A helical minibinder against a Pseudogymnoascus CENP-V/GFA protein

The site on this CENP-V/GFA domain-containing protein from Pseudogymnoascus posed a mostly polar problem. Glycines left stretches of backbone exposed, acidic and basic side chains lay close together, and a binder covering them had to replace the hydrogen bonds they would otherwise make with water.

The target sequence, possibly one domain of the protein, was: MADSHDIKFPSPGNVVLRGGCRCGNITYTSTSLPTSMSHCHCLACRQASGSPFQTFASFPIDSLTWTTHTSRGLSIGNTSDESGLSFYEANPWARRGFCGNCGSPVRLHSATSPREMCIVAGSIDEGSVKGELVKPTEHIFLEEQAGWFDLPEDGLGRFERFSEGESDRKIKAWMEEHGRGGGE

The starting minibinder, of 87 residues, was: NLVEELFDLLIDPETSPEEKDAAFGVLSRKASAETGKPVPKELYEIIDAYLDNPDSQNFAKLAAALRAYRRRFRRLRRRYRRRRRRR

Folding the sequences together gives this model.
Amino acid sequence: MADSHDIKFPSPGNVVLRGGCRCGNITYTSTSLPTSMSHCHCLACRQASGSPFQTFASFPIDSLTWTTHTSRGLSIGNTSDESGLSFYEANPWARRGFCGNCGSPVRLHSATSPREMCIVAGSIDEGSVKGELVKPTEHIFLEEQAGWFDLPEDGLGRFERFSEGESDRKIKAWMEEHGRGGGE
Amino acid sequence: NLVEELFDLLIDPETSPEEKDAAFGVLSRKASAETGKPVPKELYEIIDAYLDNPDSQNFAKLAAALRAYRRRFRRLRRRYRRRRRRR
Repeated sequence: MADSHDIKFPSPGNVVLRGGCRCGNITYTSTSLPTSMSHCHCLACRQASGSPFQTFASFPIDSLTWTTHTSRGLSIGNTSDESGLSFYEANPWARRGFCGNCGSPVRLHSATSPREMCIVAGSIDEGSVKGELVKPTEHIFLEEQAGWFDLPEDGLGRFERFSEGESDRKIKAWMEEHGRGGGE
Repeated sequence: NLVEELFDLLIDPETSPEEKDAAFGVLSRKASAETGKPVPKELYEIIDAYLDNPDSQNFAKLAAALRAYRRRFRRLRRRYRRRRRRR
């Protein structure tokens, strides 16, 4: 017989996690806990965060609901409202979302993982979490790591680029489908 | 005052559970910004219990917790503003 493992946690309409930008103008709820976390050391992530790496938590994109608040009042509806986010696309397969008012980085969406959303882990309200957050398992893009930060030994996986090639293959496949010359 | 308006919205019994959910998300971030302290974990637990079962008993618990936090928020905001002026 099927047991409770067949029921995806959380149930529809049940919030298990909340977060947002520093000023509160863009916030989110999730009906799912993140499925994974990683530390990305690529130059883009370092510059976007002002830090030696940026930590991302991966969520099913459909678990997230967004609320925007502006100086003109709350934009509360029965559907998601992302209008408080500003975006930057440094490359064609990835889009970074941040709060245009306070500058908080909030999310990264990759076209190679279209059903997932990477949330900047520091934007999570830890007090809101029902259950236990997964911990990061890996450092990626260490080939671009900051020379001014000595990374402590923490037992996590260490990768020069993406862990084990799969993401590189997805990027190459995406570029071949949507561009000339493939890859990169 | 926007945070005060959010408290009013959340305590209003006519505000739907979905509207309270969205309003609380905004309130928690803005109140934290104005006080320099995170919202207490107990408040998340109480609103989540209300959202899971929005009956009159759970609403009464939510409203009481929000009124208590509102008083604490006002004290924390005053203290936080004083510390920042000294810089």

All structures and binding effects described here were computed rather than measured.

The binder engaged mainly through helices 2 and 3. On helix 2, D21 paired with target R18, and R29 with target D125. On helix 3, Y44 lay against target R18, D125, G127 and S128. Each variant was built on, and compared with, the best design so far, called the incumbent.

R29K was predicted to improve binding and became the incumbent. Lysine kept the salt bridge to target D125 and the hydrogen bond to the target G20 backbone, but gave up arginine's bond to the C21 backbone. The contacts did not explain the gain, though a compact ammonium group may have suited this glycine-lined patch better than a broad guanidinium.

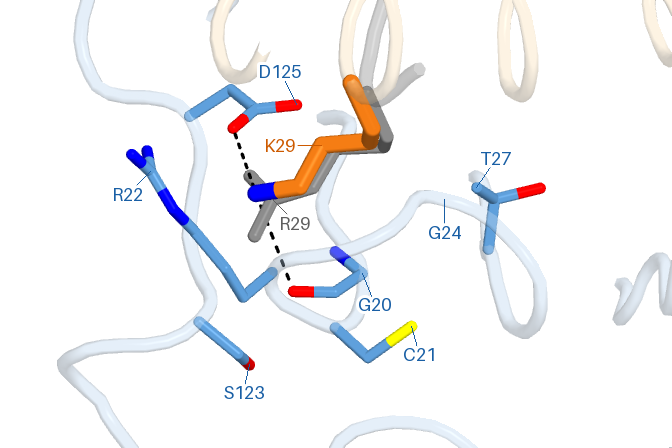
R29K near target G20, C21 and D125, with the old side chain gray, the new one orange and target residues blue. Throughout, dashed lines are the polar contacts of just the one model drawn; the discussion ignores those that don't recur across predictions.

S32E, on helix 2, was inferior by the score. Serine had only grazed target R22, whereas glutamate put a negative charge near target D125, which suggested repulsion. Binder F24 also lost its contact with target R18.

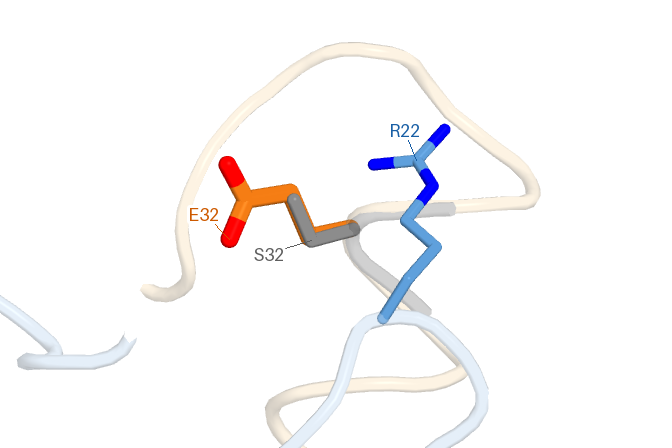
S32E beside target R22.

K29Q was predicted to impair binding severely. Glutamine could not supply the charge that had paired with target D125, but the complex was not modelled reliably enough to interpret new contacts.

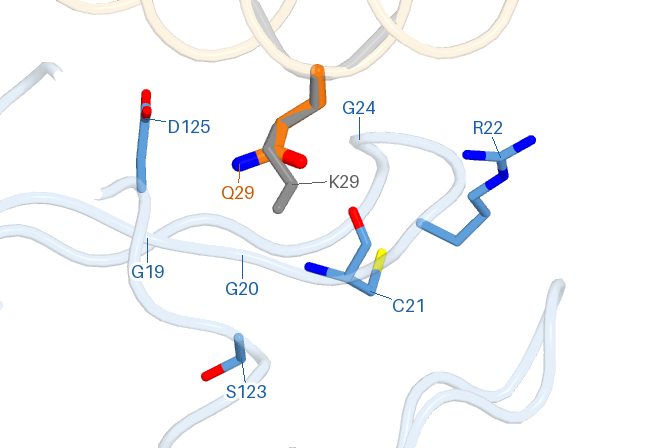
K29Q near target G20, G24 and D125.

A33Q/K41N was far inferior by the score. On helix 2, glutamine made fuller contact with target R22 than alanine had, while on helix 3 the shorter asparagine scarcely reached target G127, where lysine had rested. Neither mutation could be blamed alone.

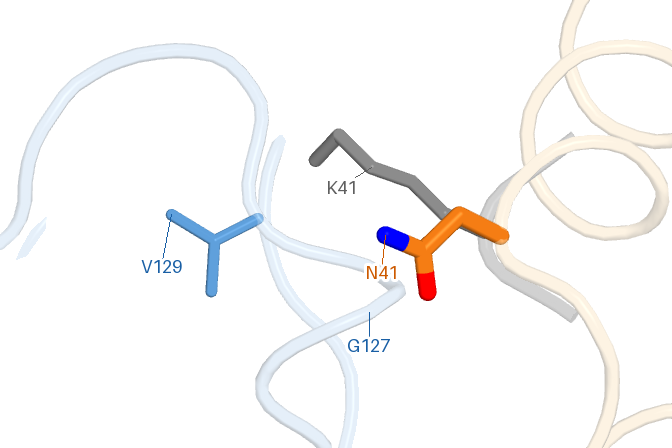
K41N beside target G127 and V129.

Y44H was predicted to be strongly deleterious. Tyrosine had spanned target R18, G127 and S128. A smaller ring might have covered less of that surface, but no dependable binding geometry emerged to confirm it.

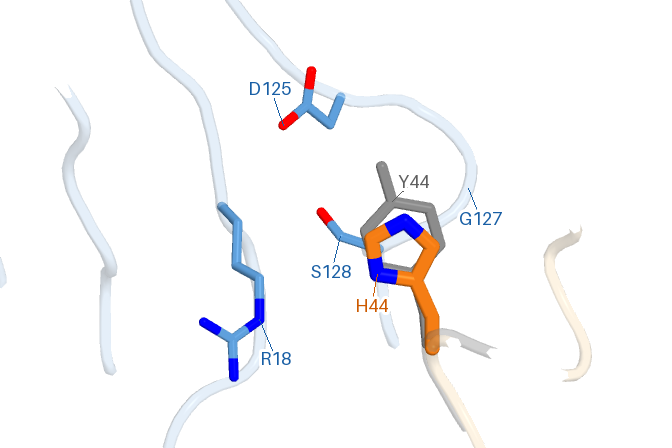
Y44H near target R18, G127 and S128.

K41M/Y44R was predicted to impair binding greatly. It replaced both side chains resting on target G127 and left the binder's placement uncertain. Arginine near target R18 could have been repulsive, although its effect was not isolated.

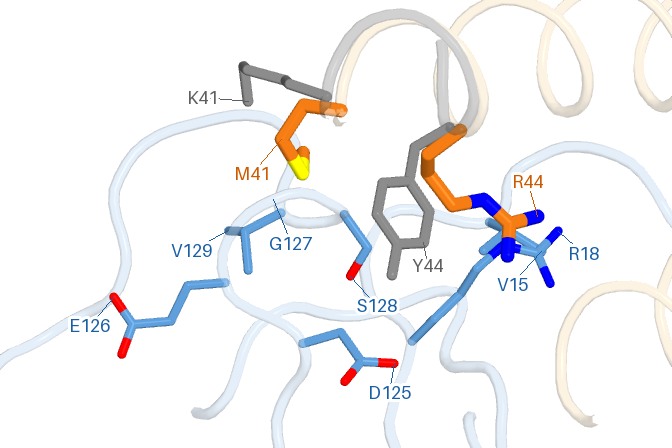
K41M/Y44R laid onto the earlier design's pose, near target R18, D125 and G127.

L2E/I11E, both on helix 1, was superior by the score, and the pair was carried forward. E2 settled against target H69, where the incumbent's leucine had made no consistent contact, while position 11 had no stable partner before or after. Binder E19, V26 and K29 gained contacts with target I76, L74 and G19, respectively. Helix 2 may thus have seated better, though neither mutation could take sole credit.

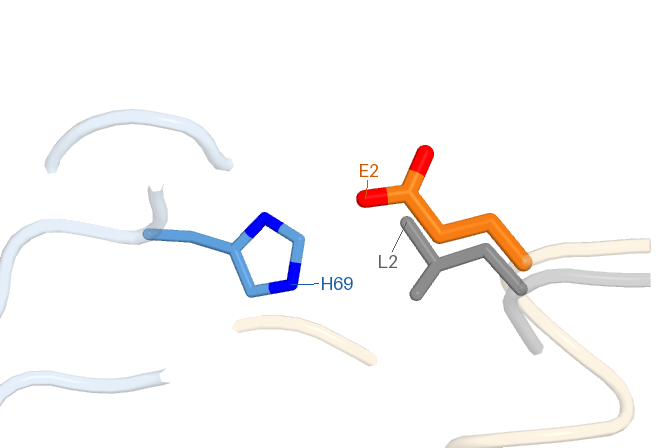
L2E beside target H69.

D21L was predicted to be highly deleterious. The salt bridge to target R18 gave way to a hydrogen bond from the binder backbone. Binder F24 also left R18, and binder D52 lost its salt bridge to target K130. Leucine was probably a poor neighbour for the charged arginine.

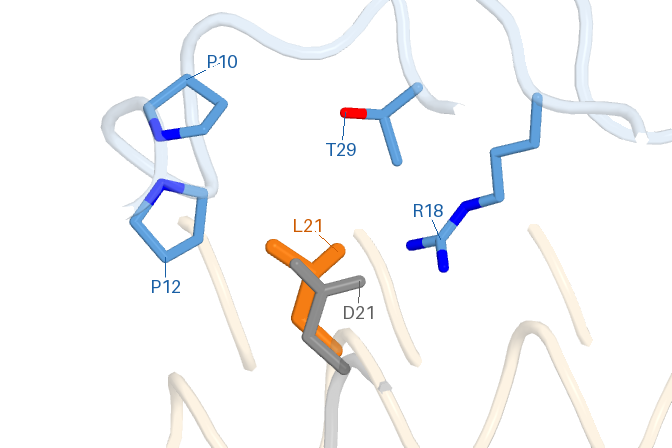
D21L near target P12 and R18.

D21N was predicted to be beneficial and joined the incumbent. Asparagine traded the salt bridge for a hydrogen bond to target R18 and added contact with target P12. Read alongside leucine, this suggested that the position needed polarity more than charge.

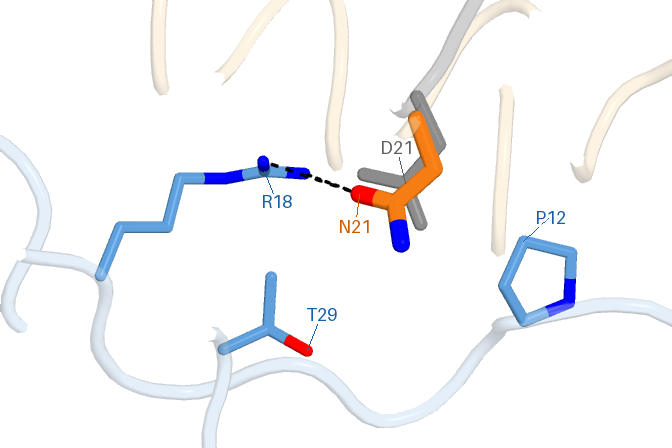
D21N near target P12, R18 and T29.

G25W, on helix 2, was far inferior by the score. Glycine had sat just within reach of target R18 and T27. The variant could not be placed with confidence, plausibly because there was no room for an indole between the helix and the target's strands.

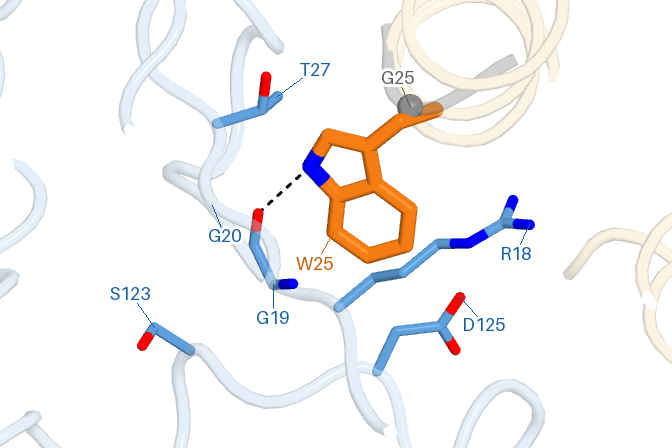
G25W near target R18, G19 and T27.

L9K/K29Q was predicted to impair binding sharply. On helix 1, K9 leaned on target L74, which leucine had only brushed. Q29 hydrogen-bonded to the backbone of target G20 and C21, but the salt bridge to D125 was gone. Given the earlier result for K29Q alone, that loss was the likelier cause.

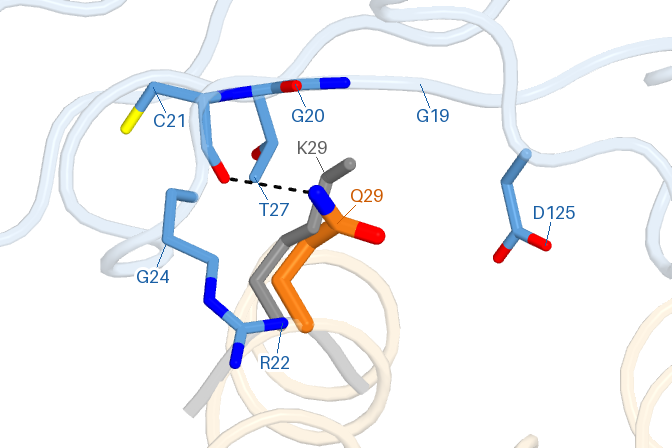
K29Q near target G20, C21 and D125.

P17I/Y44H was inferior by the score. On helix 2, isoleucine exchanged proline's contact with target P12 for F9 and P10. Histidine retained target G127 and S128 but lost R18, and binder D52 lost a hydrogen bond to the target N14 backbone. Either mutation could have contributed.

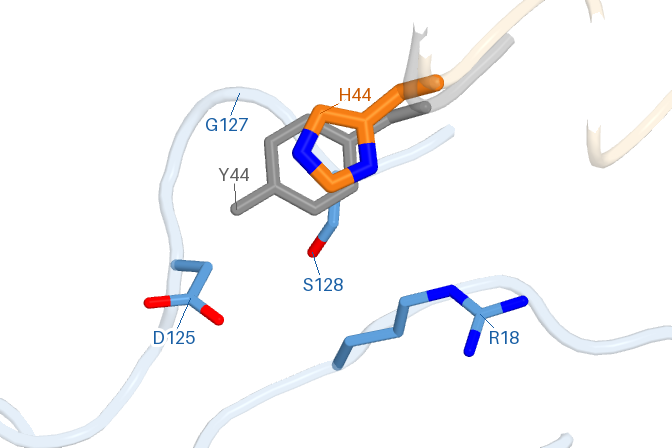
Y44H beside target R18, G127 and S128.

K29E/A33S was predicted to be strongly deleterious. Serine, like alanine, hardly met target R22. Glutamate preserved the hydrogen bond to the target G20 backbone but set an acid beside target D125, so the charge reversal probably dominated.

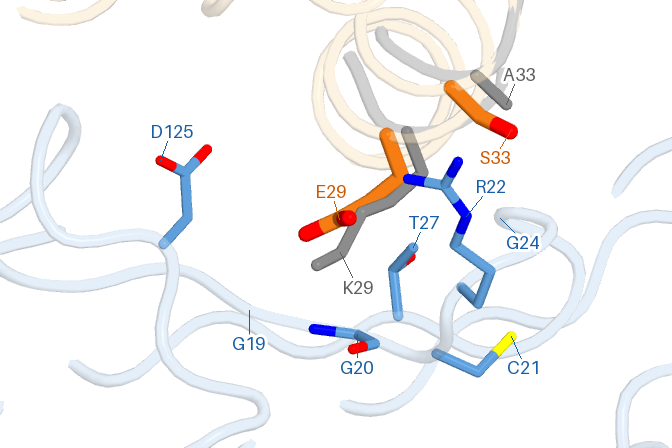
K29E/A33S near target G20, R22 and D125.

Y44H alone, now on the updated incumbent, was predicted to impair binding, by a smaller margin than on its first test. This time the model was interpretable, and histidine touched target G127 and S128 without reaching R18. Tyrosine's advantage seemed to lie in bridging the target's loop and strand.

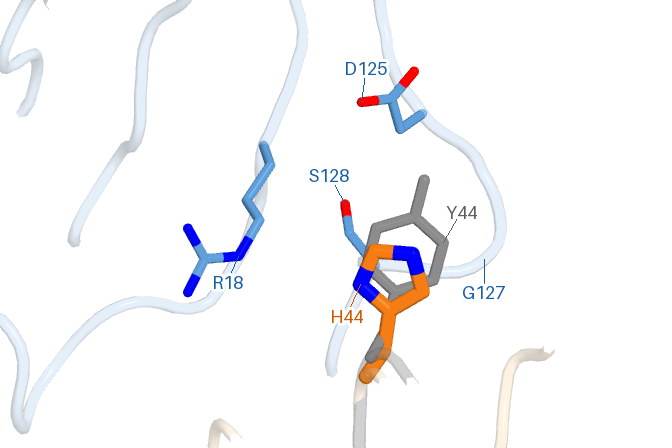
Y44H with target R18, D125, G127 and S128.

A22V, on helix 2, was predicted to be neutral and was not kept. Valine retained target T67 and added L74 and I76, but the extra hydrophobic contact brought no evident return.

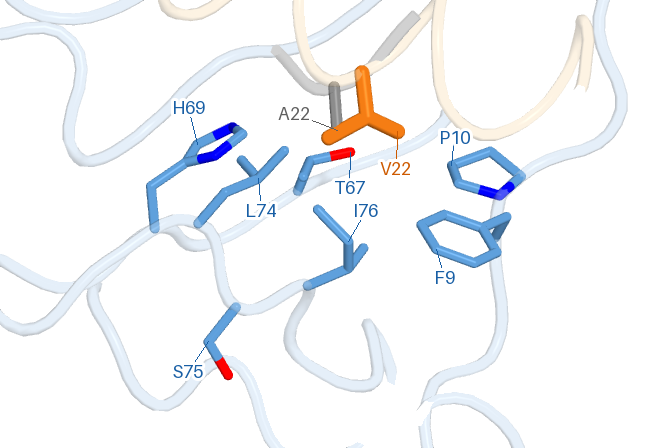
A22V near target T67, L74 and I76.

A33T was about level by the score, leaving the incumbent unchanged. Threonine lay against target R22 and hydrogen-bonded to its backbone, where alanine had made only glancing contact. The new bond may merely have repaid the cost of shedding water.

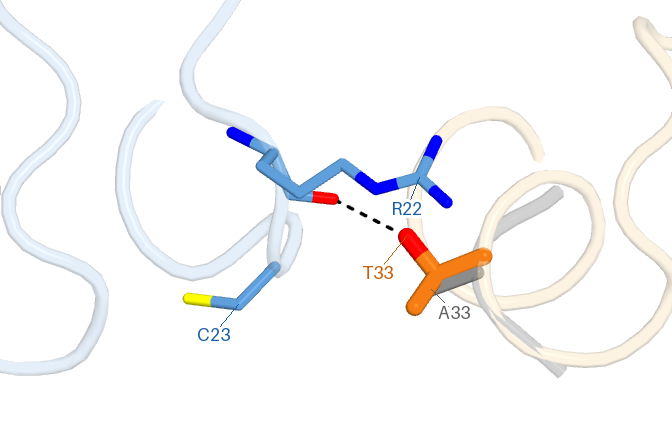
A33T beside target R22 and C23.

K29R, a reversion, was predicted to be deleterious. Arginine kept the salt bridge to target D125 and added backbone hydrogen bonds to target C21 and S123, but lost lysine's contact with target G19, while binder E19 left target I76. As in the first comparison, more hydrogen bonds did not mean better predicted binding.

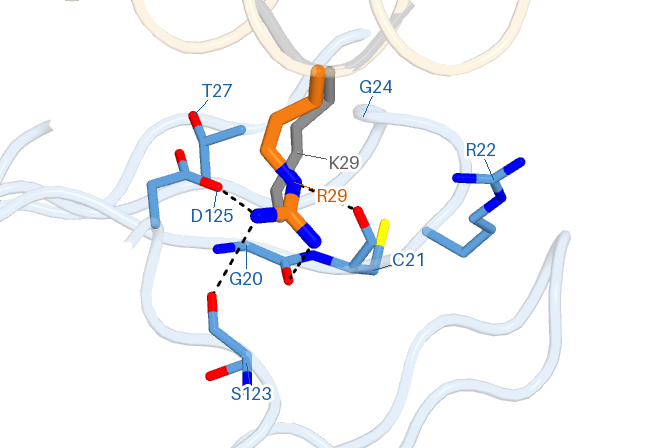
K29R near target C21, S123 and D125.

K29Q/K30R was far inferior by the score. R30 preserved lysine's hydrogen bonds to target N25 and the C23 backbone but lost contact with target H69. Q29 again bonded to the target backbone without pairing with D125, which was probably the main cost, though K30R was never tested alone.

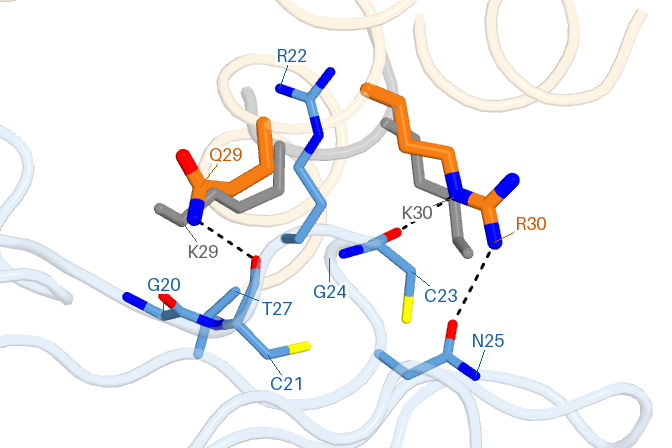
K29Q/K30R near target G20, C23 and N25.

The best design overall carried L2E/I11E/D21N/R29K. It was far superior to the start by the score, and its interface was predicted with confidence.

Its sequence was: NEVEELFDLLEDPETSPEEKNAAFGVLSKKASAETGKPVPKELYEIIDAYLDNPDSQNFAKLAAALRAYRRRFRRLRRRYRRRRRRR

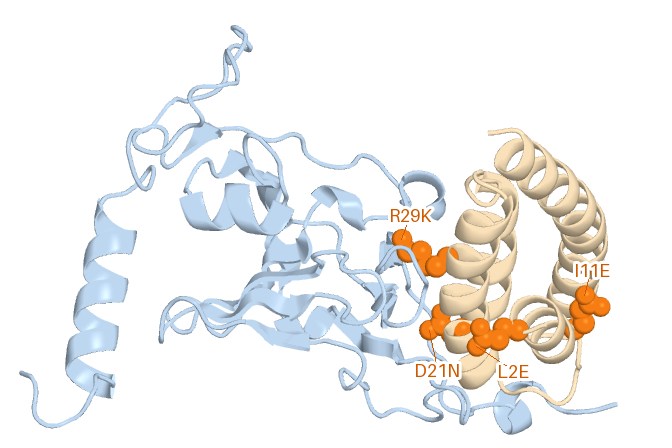
The final complex, with the target pale blue, the binder pale orange and side chains that differ from the start as orange spheres.

The predictions favored an interface built around binder positions 29, 21 and 44. Position 29 needed a positive charge facing target D125 and the backbone around G20, with lysine preferred to arginine. Position 21 did best with asparagine hydrogen-bonding to target R18, and position 44 with tyrosine reaching from target R18 to G127 and S128. Glutamates at binder positions 2 and 11 were favored as a pair. Binder F24 and D48 against target R18, K30 against target C23 and N25, and K41 against target G127 gave further support in the model, although none was tested singly.

The predictions argued against a neutral or acidic residue at binder position 29, an acid at 32, leucine at 21, bulk at 25 and a smaller ring at 44. Extra contact at 22 or 33 made little difference. Above all, they favored giving target D125 and R18 partners of suitable charge, polarity and size.